The target was the ribonuclease VapC from Alphaproteobacteria.

Target sequence: MTIAVDASAIVAILLNEPEKNAFTLTLSASERLIMSPVGYWEAAIRIRQLHGDAGILRLDRLIAALDIAIMPASETTARLAAGAEAQFGKRTPAKLNLGDCFAYALAKESDAPLLFKGDDFGQTDLIPALPA

Starting minibinder sequence: MTDEEIMEELAKAMTLADEADSVEEEIEVADKYGKKMKKLLGGSPAADRAYGIIMSMKEFAEELLEIQRARLEEENQ

Folding the sequences together gives this model.
């Protein structure tokens, strides 16, 4: 089974948040993990700001250990992300930001559940990889 | 060892590392469970991932120890 991974889940693992073990176990049990390049970018910016270049090394080691594929974004991806912004963007109850819209698009393109932290994606039609 | 048993061992390793009283103890936990997974490498993707996660935990703990020791050495000079 393929699971799409949002930046929020990776950041939760790297910052030792309470969901760390459940997220790590969920990801480790999957046969294929995919992530948006915008999601990687968001995680990297956040982790560098908090932990510097050592944090980037930890991020890249985690991605490699889990064998997460950073998927190219295509024209189809962009159109799906634009649609997600219209339907679930910041003027809606879901309040998806730019990176969230690309995580949404990747999950939809791949017919994959999404692993995420927080409530925003719960107001979308995506299937959560870890039910709340 | 089944994939379910491998995931149980990974969960044990992570719990014990969280409960460790020192960075040295975290490294000992990672060594113990890393050796278990190392014997299973190539046998299943679950074992390969569990090994990688445990070794990542160990590497980060070792980096923290090296930083601590370098700072103590500078203070004693």
């Amino acid at each position: 089974m393929t699971i799409a991974v949002d930046a929020s889940a990776i950041v939760a693992i790297l910052l030792n948040e309470p969901e760390k073990n459940a997220f790590t176990l969920t990801l480790s049990a999957s046969e294929r993990l995919i992530m948006s390049p915008v999601g990687y970018w968001e995680a990297a910016i956040r982790i560098r700001q908090l932990h510097g270049d050592a944090g980037i090394l930890r991020l890249d080691r985690l991605i490699a250990a889990l064998d997460i594929a950073i998927m190219p974004a295509s024209e189809t991806t962009a159109r799906l992300a634009a649609g997600a912004e219209a339907q679930f963007g910041k003027r809606t109850p879901a309040k998806l930001n730019l990176g969230d819209c690309f995580a949404y698009a990747l999950a939809k393109e791949s017919d994959a559940p999404l692993l995420f932290k927080g409530d925003d994606f719960g107001q979308t039609d995506l299937i959560p990889a870890l039910p709340a | 060892m089944t994939d379910e048993e491998i995931m149980e061992e990974l969960a044990k390793a992570m719990t014990l590392a969280d409960e460790a009283d020192s960075v040295e103890e975290e490294i000992e936990v990672a060594d113990k469970y890393g050796k278990k997974m190392k014997k299973l490498l190539g046998g299943s993707p679950a074992a390969d991932r569990a090994y990688g996660i445990i070794m990542s935990m160990k590497e980060f703990a070792e980096e923290l120890l090296e930083i601590q020791r370098a700072r103590l050495e500078e203070e004693n000079q």

All structures and effects on binding were computed rather than measured, and may be mistaken.

The first round combined R to Q at position 49 with F to V at position 60, both in binder helix 3. The predicted interface was likely worse than that of the parent, the best design so far. Neither design could be placed reliably on the target, so contacts offered no explanation, and both substitutions were dropped.

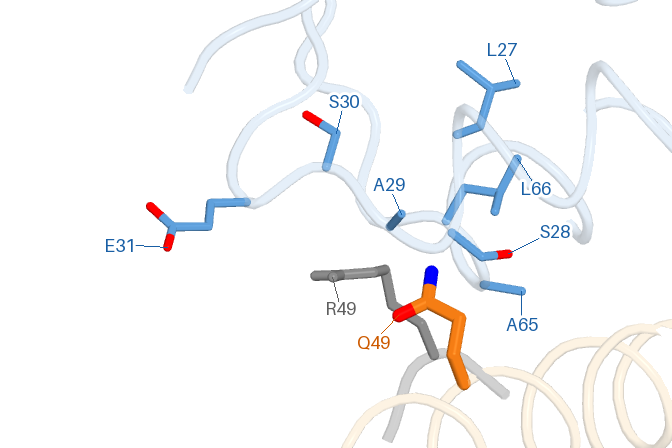
R to Q at position 49, with the old side chain gray, the new one orange, and target residues L27 to E31, A65 and L66 blue. The close-ups each come from a single predicted structure, whose polar contacts are dashed; only those that persist from model to model count as bonds in the text.

The second round changed M to H at position 7 and M to S at position 14, in helix 1. Predicted affinity decreased, and the parent was kept. Losing two hydrophobic side chains may have mattered, but the binding geometry remained uncertain and their effects could not be separated.

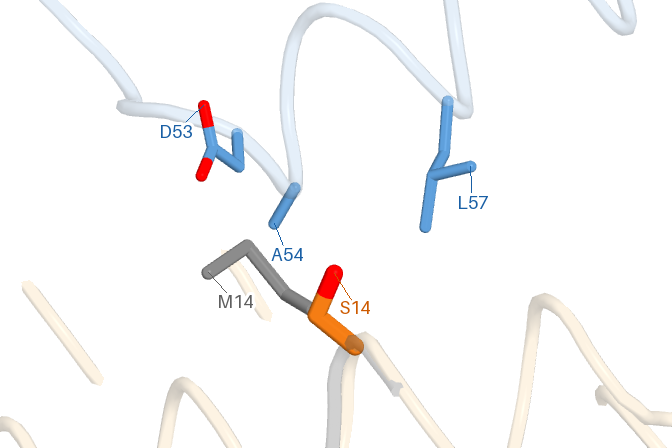
M to S at position 14, with the old binder laid onto the new pose, beside target D53, A54 and L57.

Carrying G to R at position 52, the third variant was predicted to be a stronger binder than the parent. A defined pose emerged, in which this helix 3 arginine lay against target A65 and hydrogen-bonded to its backbone. Its long side chain plausibly supplied an anchor that glycine could not, and it was carried forward.

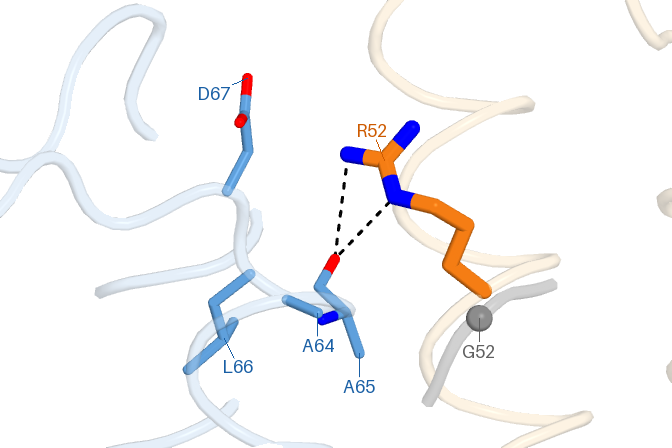
G to R at position 52, with target A64, A65, L66 and D67.

In the fourth round, L to W at position 10 amounted to a large downgrade in predicted binding. The helix 1 leucine had rested against target L25, whereas the tryptophan variant had no dependable pose. The bulky ring probably did not fit the space available, and leucine was retained.

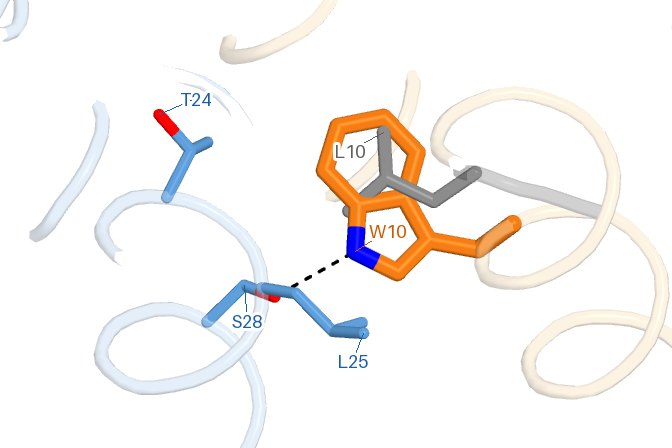
L to W at position 10, with target T24, L25 and S28.

The fifth round introduced S to F at position 56, in helix 3. According to the prediction, this variant bound far better than the parent, which it replaced. Serine had only grazed target A65, while phenylalanine packed against target R61 and L62, and binder E63 gained a salt bridge to target R58. The ring likely covered nonpolar surface, on the leucine and the arginine's aliphatic stem, that serine could not reach.

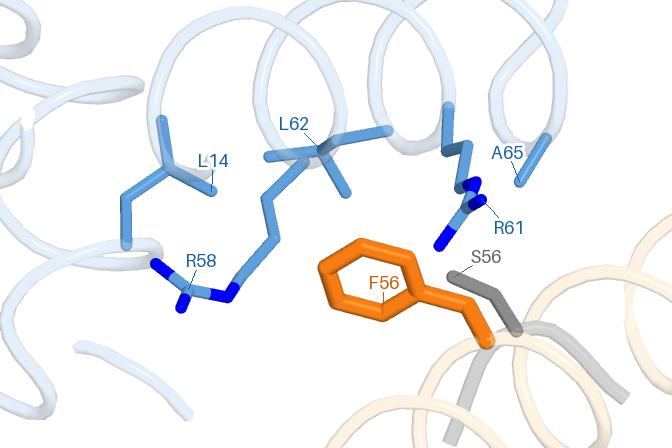
S to F at position 56, with target L14, R58, R61, L62 and A65.

The sixth round changed E to P at position 62, also in helix 3. The modelled interface was far better than that of the parent, and the proline was kept. Neither residue made lasting contact with the target. Elsewhere, binder R49 gained packing with target L66, and binder F60 with target L57 and R61, while binder E63 lost its salt bridges to target R58 and R61. Proline usually disturbs a helix, and here it may have shifted this one toward closer nonpolar packing.

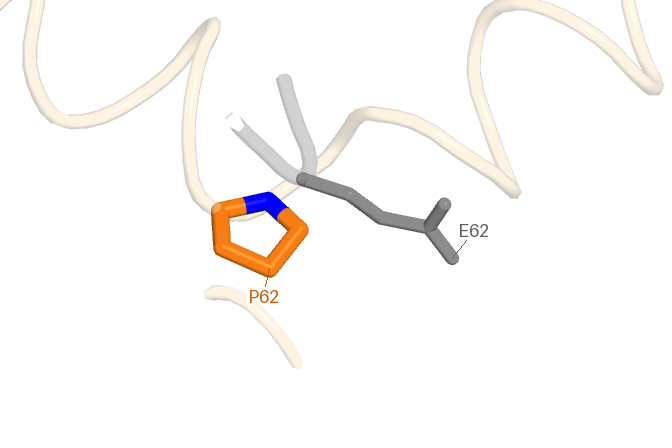
E to P at position 62, with the old binder laid onto the new pose and no target residue near enough to draw.

With Q to T at position 68 in the seventh round, affinity was expected to stay put. The helix 3 glutamine had brushed target N16, and threonine formed a hydrogen bond to it. That bond may merely have replaced one to water, and the substitution was not adopted.

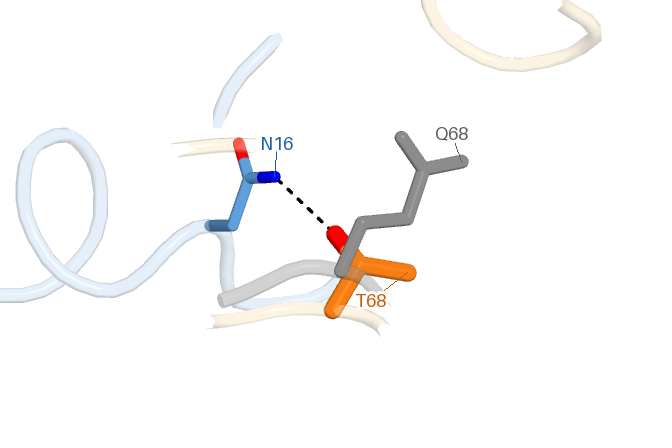
Q to T at position 68, with target N16.

The eighth variant, carrying A to L at position 46 and Q to R at position 68, was modelled as a stronger binder and became the parent. Where alanine had made no stable contact, leucine lightly touched target S28 and A29 from helix 3. Arginine, like glutamine, only skimmed target N16. Packing appeared between binder M7 and target L25 and between binder F56 and target R58, while binder I53 lost contact with target A65. A small resettling of the interface might explain the gain, but neither substitution could be credited alone.

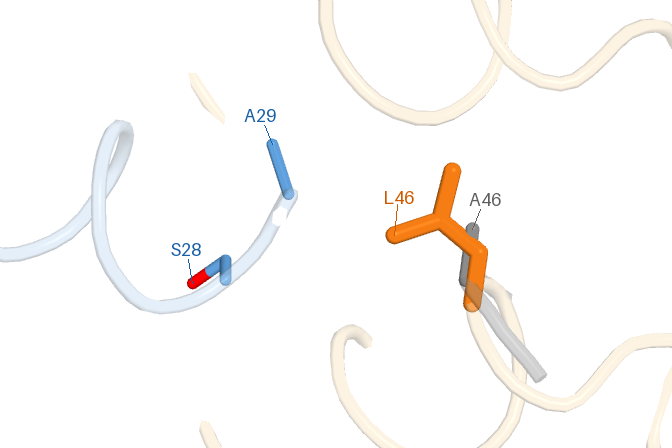
A to L at position 46, with target S28 and A29.

In the ninth round, I to V at position 27 was neutral for predicted binding. Neither side chain engaged the target from this site in helix 2, so losing one carbon presumably left the interface undisturbed. The parent stood.

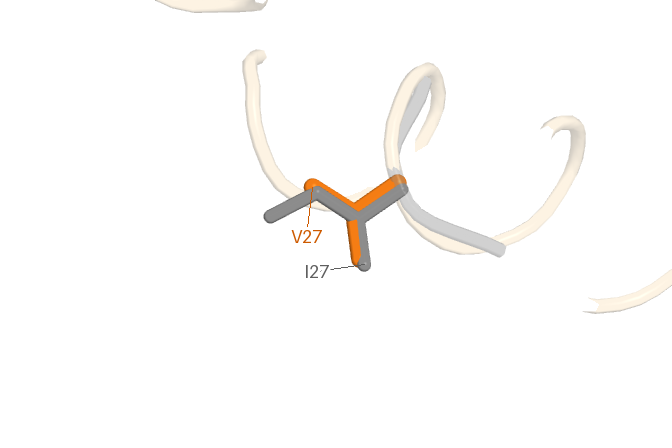
I to V at position 27, with no target residue close enough to show.

The tenth round tested L to F at position 65, in helix 3. By prediction, the variant bound about as well as the parent, and it was set aside. Neither residue held a target contact, and the loss of packing between binder E63 and target R58 had no evident cost.

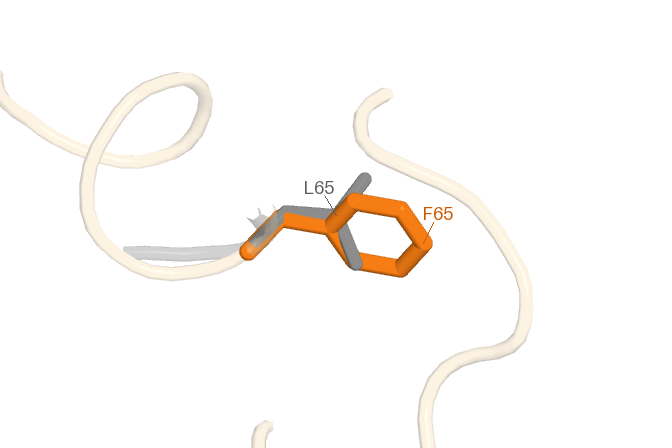
L to F at position 65, with no target residue within drawing range.

For D to E at position 31, in the eleventh round, the computed interface was likely equal to that of the parent. The substitution preserved the charge at a helix 2 site that lacked persistent target contact before and after. It was not retained.

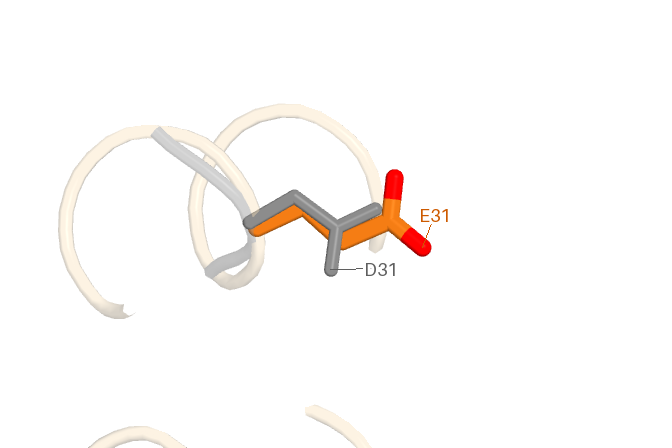
D to E at position 31, with no target residue near enough to appear.

The twelfth round changed M to L at position 14, and predicted affinity held steady. Both side chains lay against target N21, T24 and L25, suggesting that either medium-sized hydrophobic residue could cover this patch. Methionine stayed.

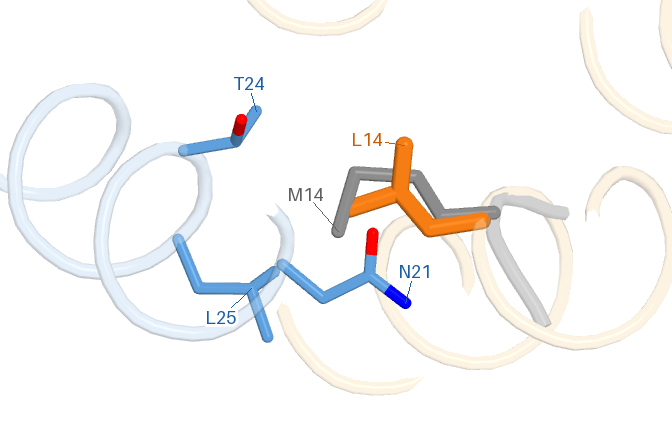
M to L at position 14, with target N21, T24 and L25.

Bearing L to K at position 16 and M to K at position 55, the thirteenth variant was predicted to be much the same binder as the parent. These sites, in helices 1 and 3, made no sustained target contact in either design, which probably explained why two added charges were tolerated. Neither was carried forward.

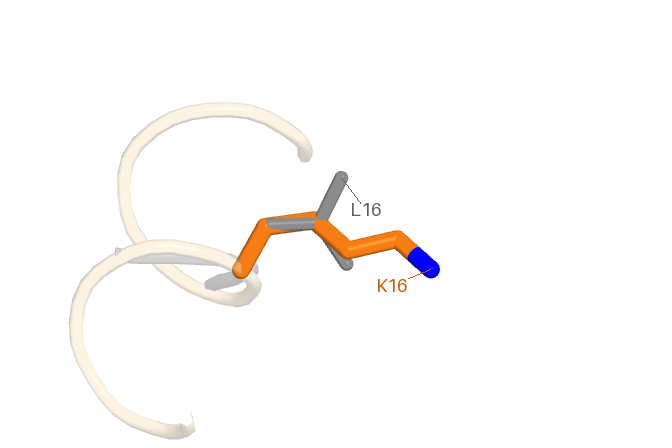
L to K at position 16, with no target residue close enough to draw.

In the fourteenth round, R to F at position 68 represented a downgrade in modelled binding. Phenylalanine packed against target N16, which arginine had only grazed, and the backbone of binder L64 gained a hydrogen bond to the same residue. These added contacts did not explain the decline. Since glutamine, threonine and arginine were all accommodated, the site may have preferred a polar side chain, and arginine was kept.

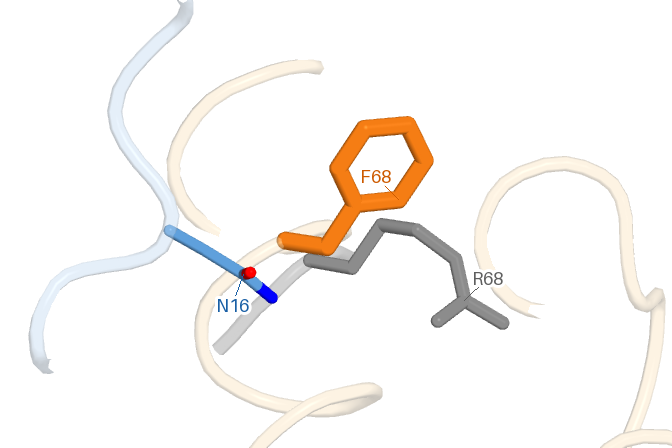
R to F at position 68, with target N16.

The fifteenth round paired F to Y at position 56 with R to W at position 71, both in helix 3. The prediction had this variant binding no differently from the parent, which remained in place. Tyrosine preserved the packing against target R58, R61 and L62 and added a hydrogen bond to R58. Tryptophan still lay against target N16 and E17, but hydrogen-bonded to the target backbone at L15 instead of N16. Binder I67 gained contact with target N16, and binder E63 lost contact with target R58. The preserved packing may account for the result, although opposing effects could have cancelled.

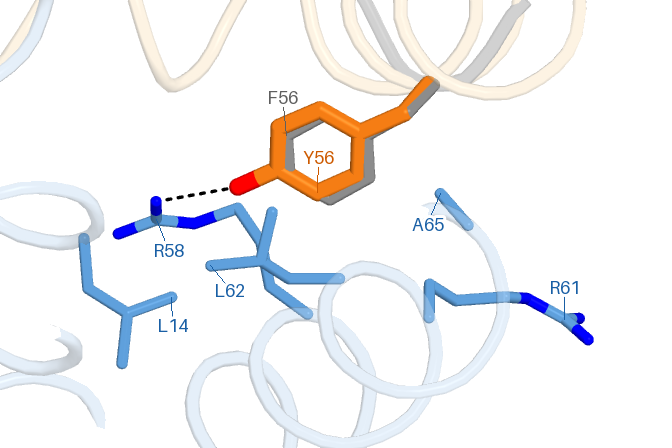
F to Y at position 56, with target L14, R58, R61, L62 and A65.

The sixteenth round changed D to G at position 18, in helix 1. The predicted interface was about equal to that of the parent, and aspartate was retained. Glycine gave up both a salt bridge to target K20 and a hydrogen bond to target N21, suggesting that these polar links contributed little overall, perhaps because water competed for them.

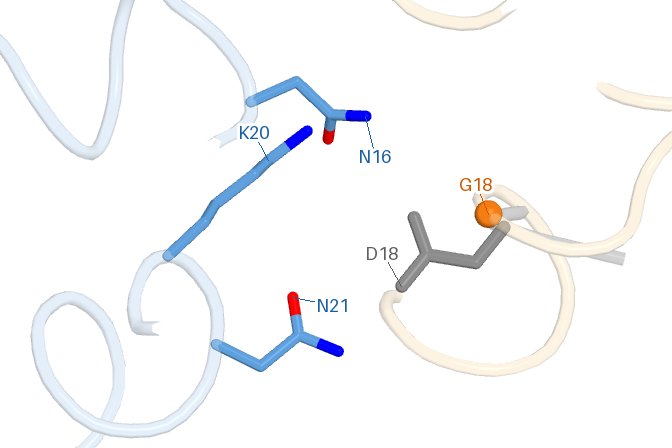
D to G at position 18, with target N16, K20 and N21.

The best design overall was that of the eighth round. It combined A to L at position 46, G to R at position 52, S to F at position 56, E to P at position 62 and Q to R at position 68. Its interface was modelled with confidence, and it was predicted to bind far better than the starting design.

Final sequence: MTDEEIMEELAKAMTLADEADSVEEEIEVADKYGKKMKKLLGGSPLADRAYRIIMFMKEFAPELLEIRRARLEEENQ

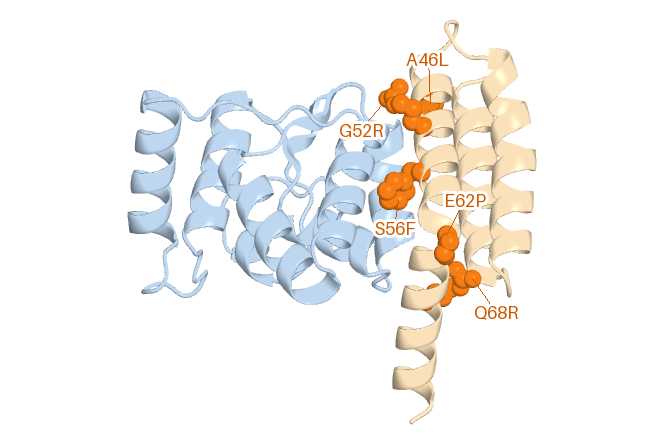
The final complex, with the target pale blue, the binder pale orange and the side chains that differ from the start as orange spheres.

Taken together, the predictions favored a binder that laid hydrophobic side chains from two helices against a largely helical target surface. On helix 1, binder M7, L10, A11 and M14 gathered around target L25, with leucine serving equally well at position 14. On helix 3, the predictions favored an aromatic ring at position 56 against target R58, R61 and L62, accompanied by nonpolar packing from binder I53, F60 and I67. Binder R49, R52 and R71 hydrogen-bonded to the target backbone, although only at position 52 was the benefit of arginine isolated. Proline was favored at position 62, apparently through an indirect effect, and binder L46 and R68 were favored as a pair.

The predictions disfavored tryptophan at position 10 and phenylalanine at position 68, as well as the paired substitutions that removed binder M7 and M14, or R49 and F60. Binder D18 and E59 formed salt bridges with target K20 and R61, respectively, but the former appeared dispensable. Extra hydrogen bonds to target N16 or R58 brought no predicted gain, so well-fitted packing and anchoring to the target backbone appeared to matter more than accumulating polar contacts.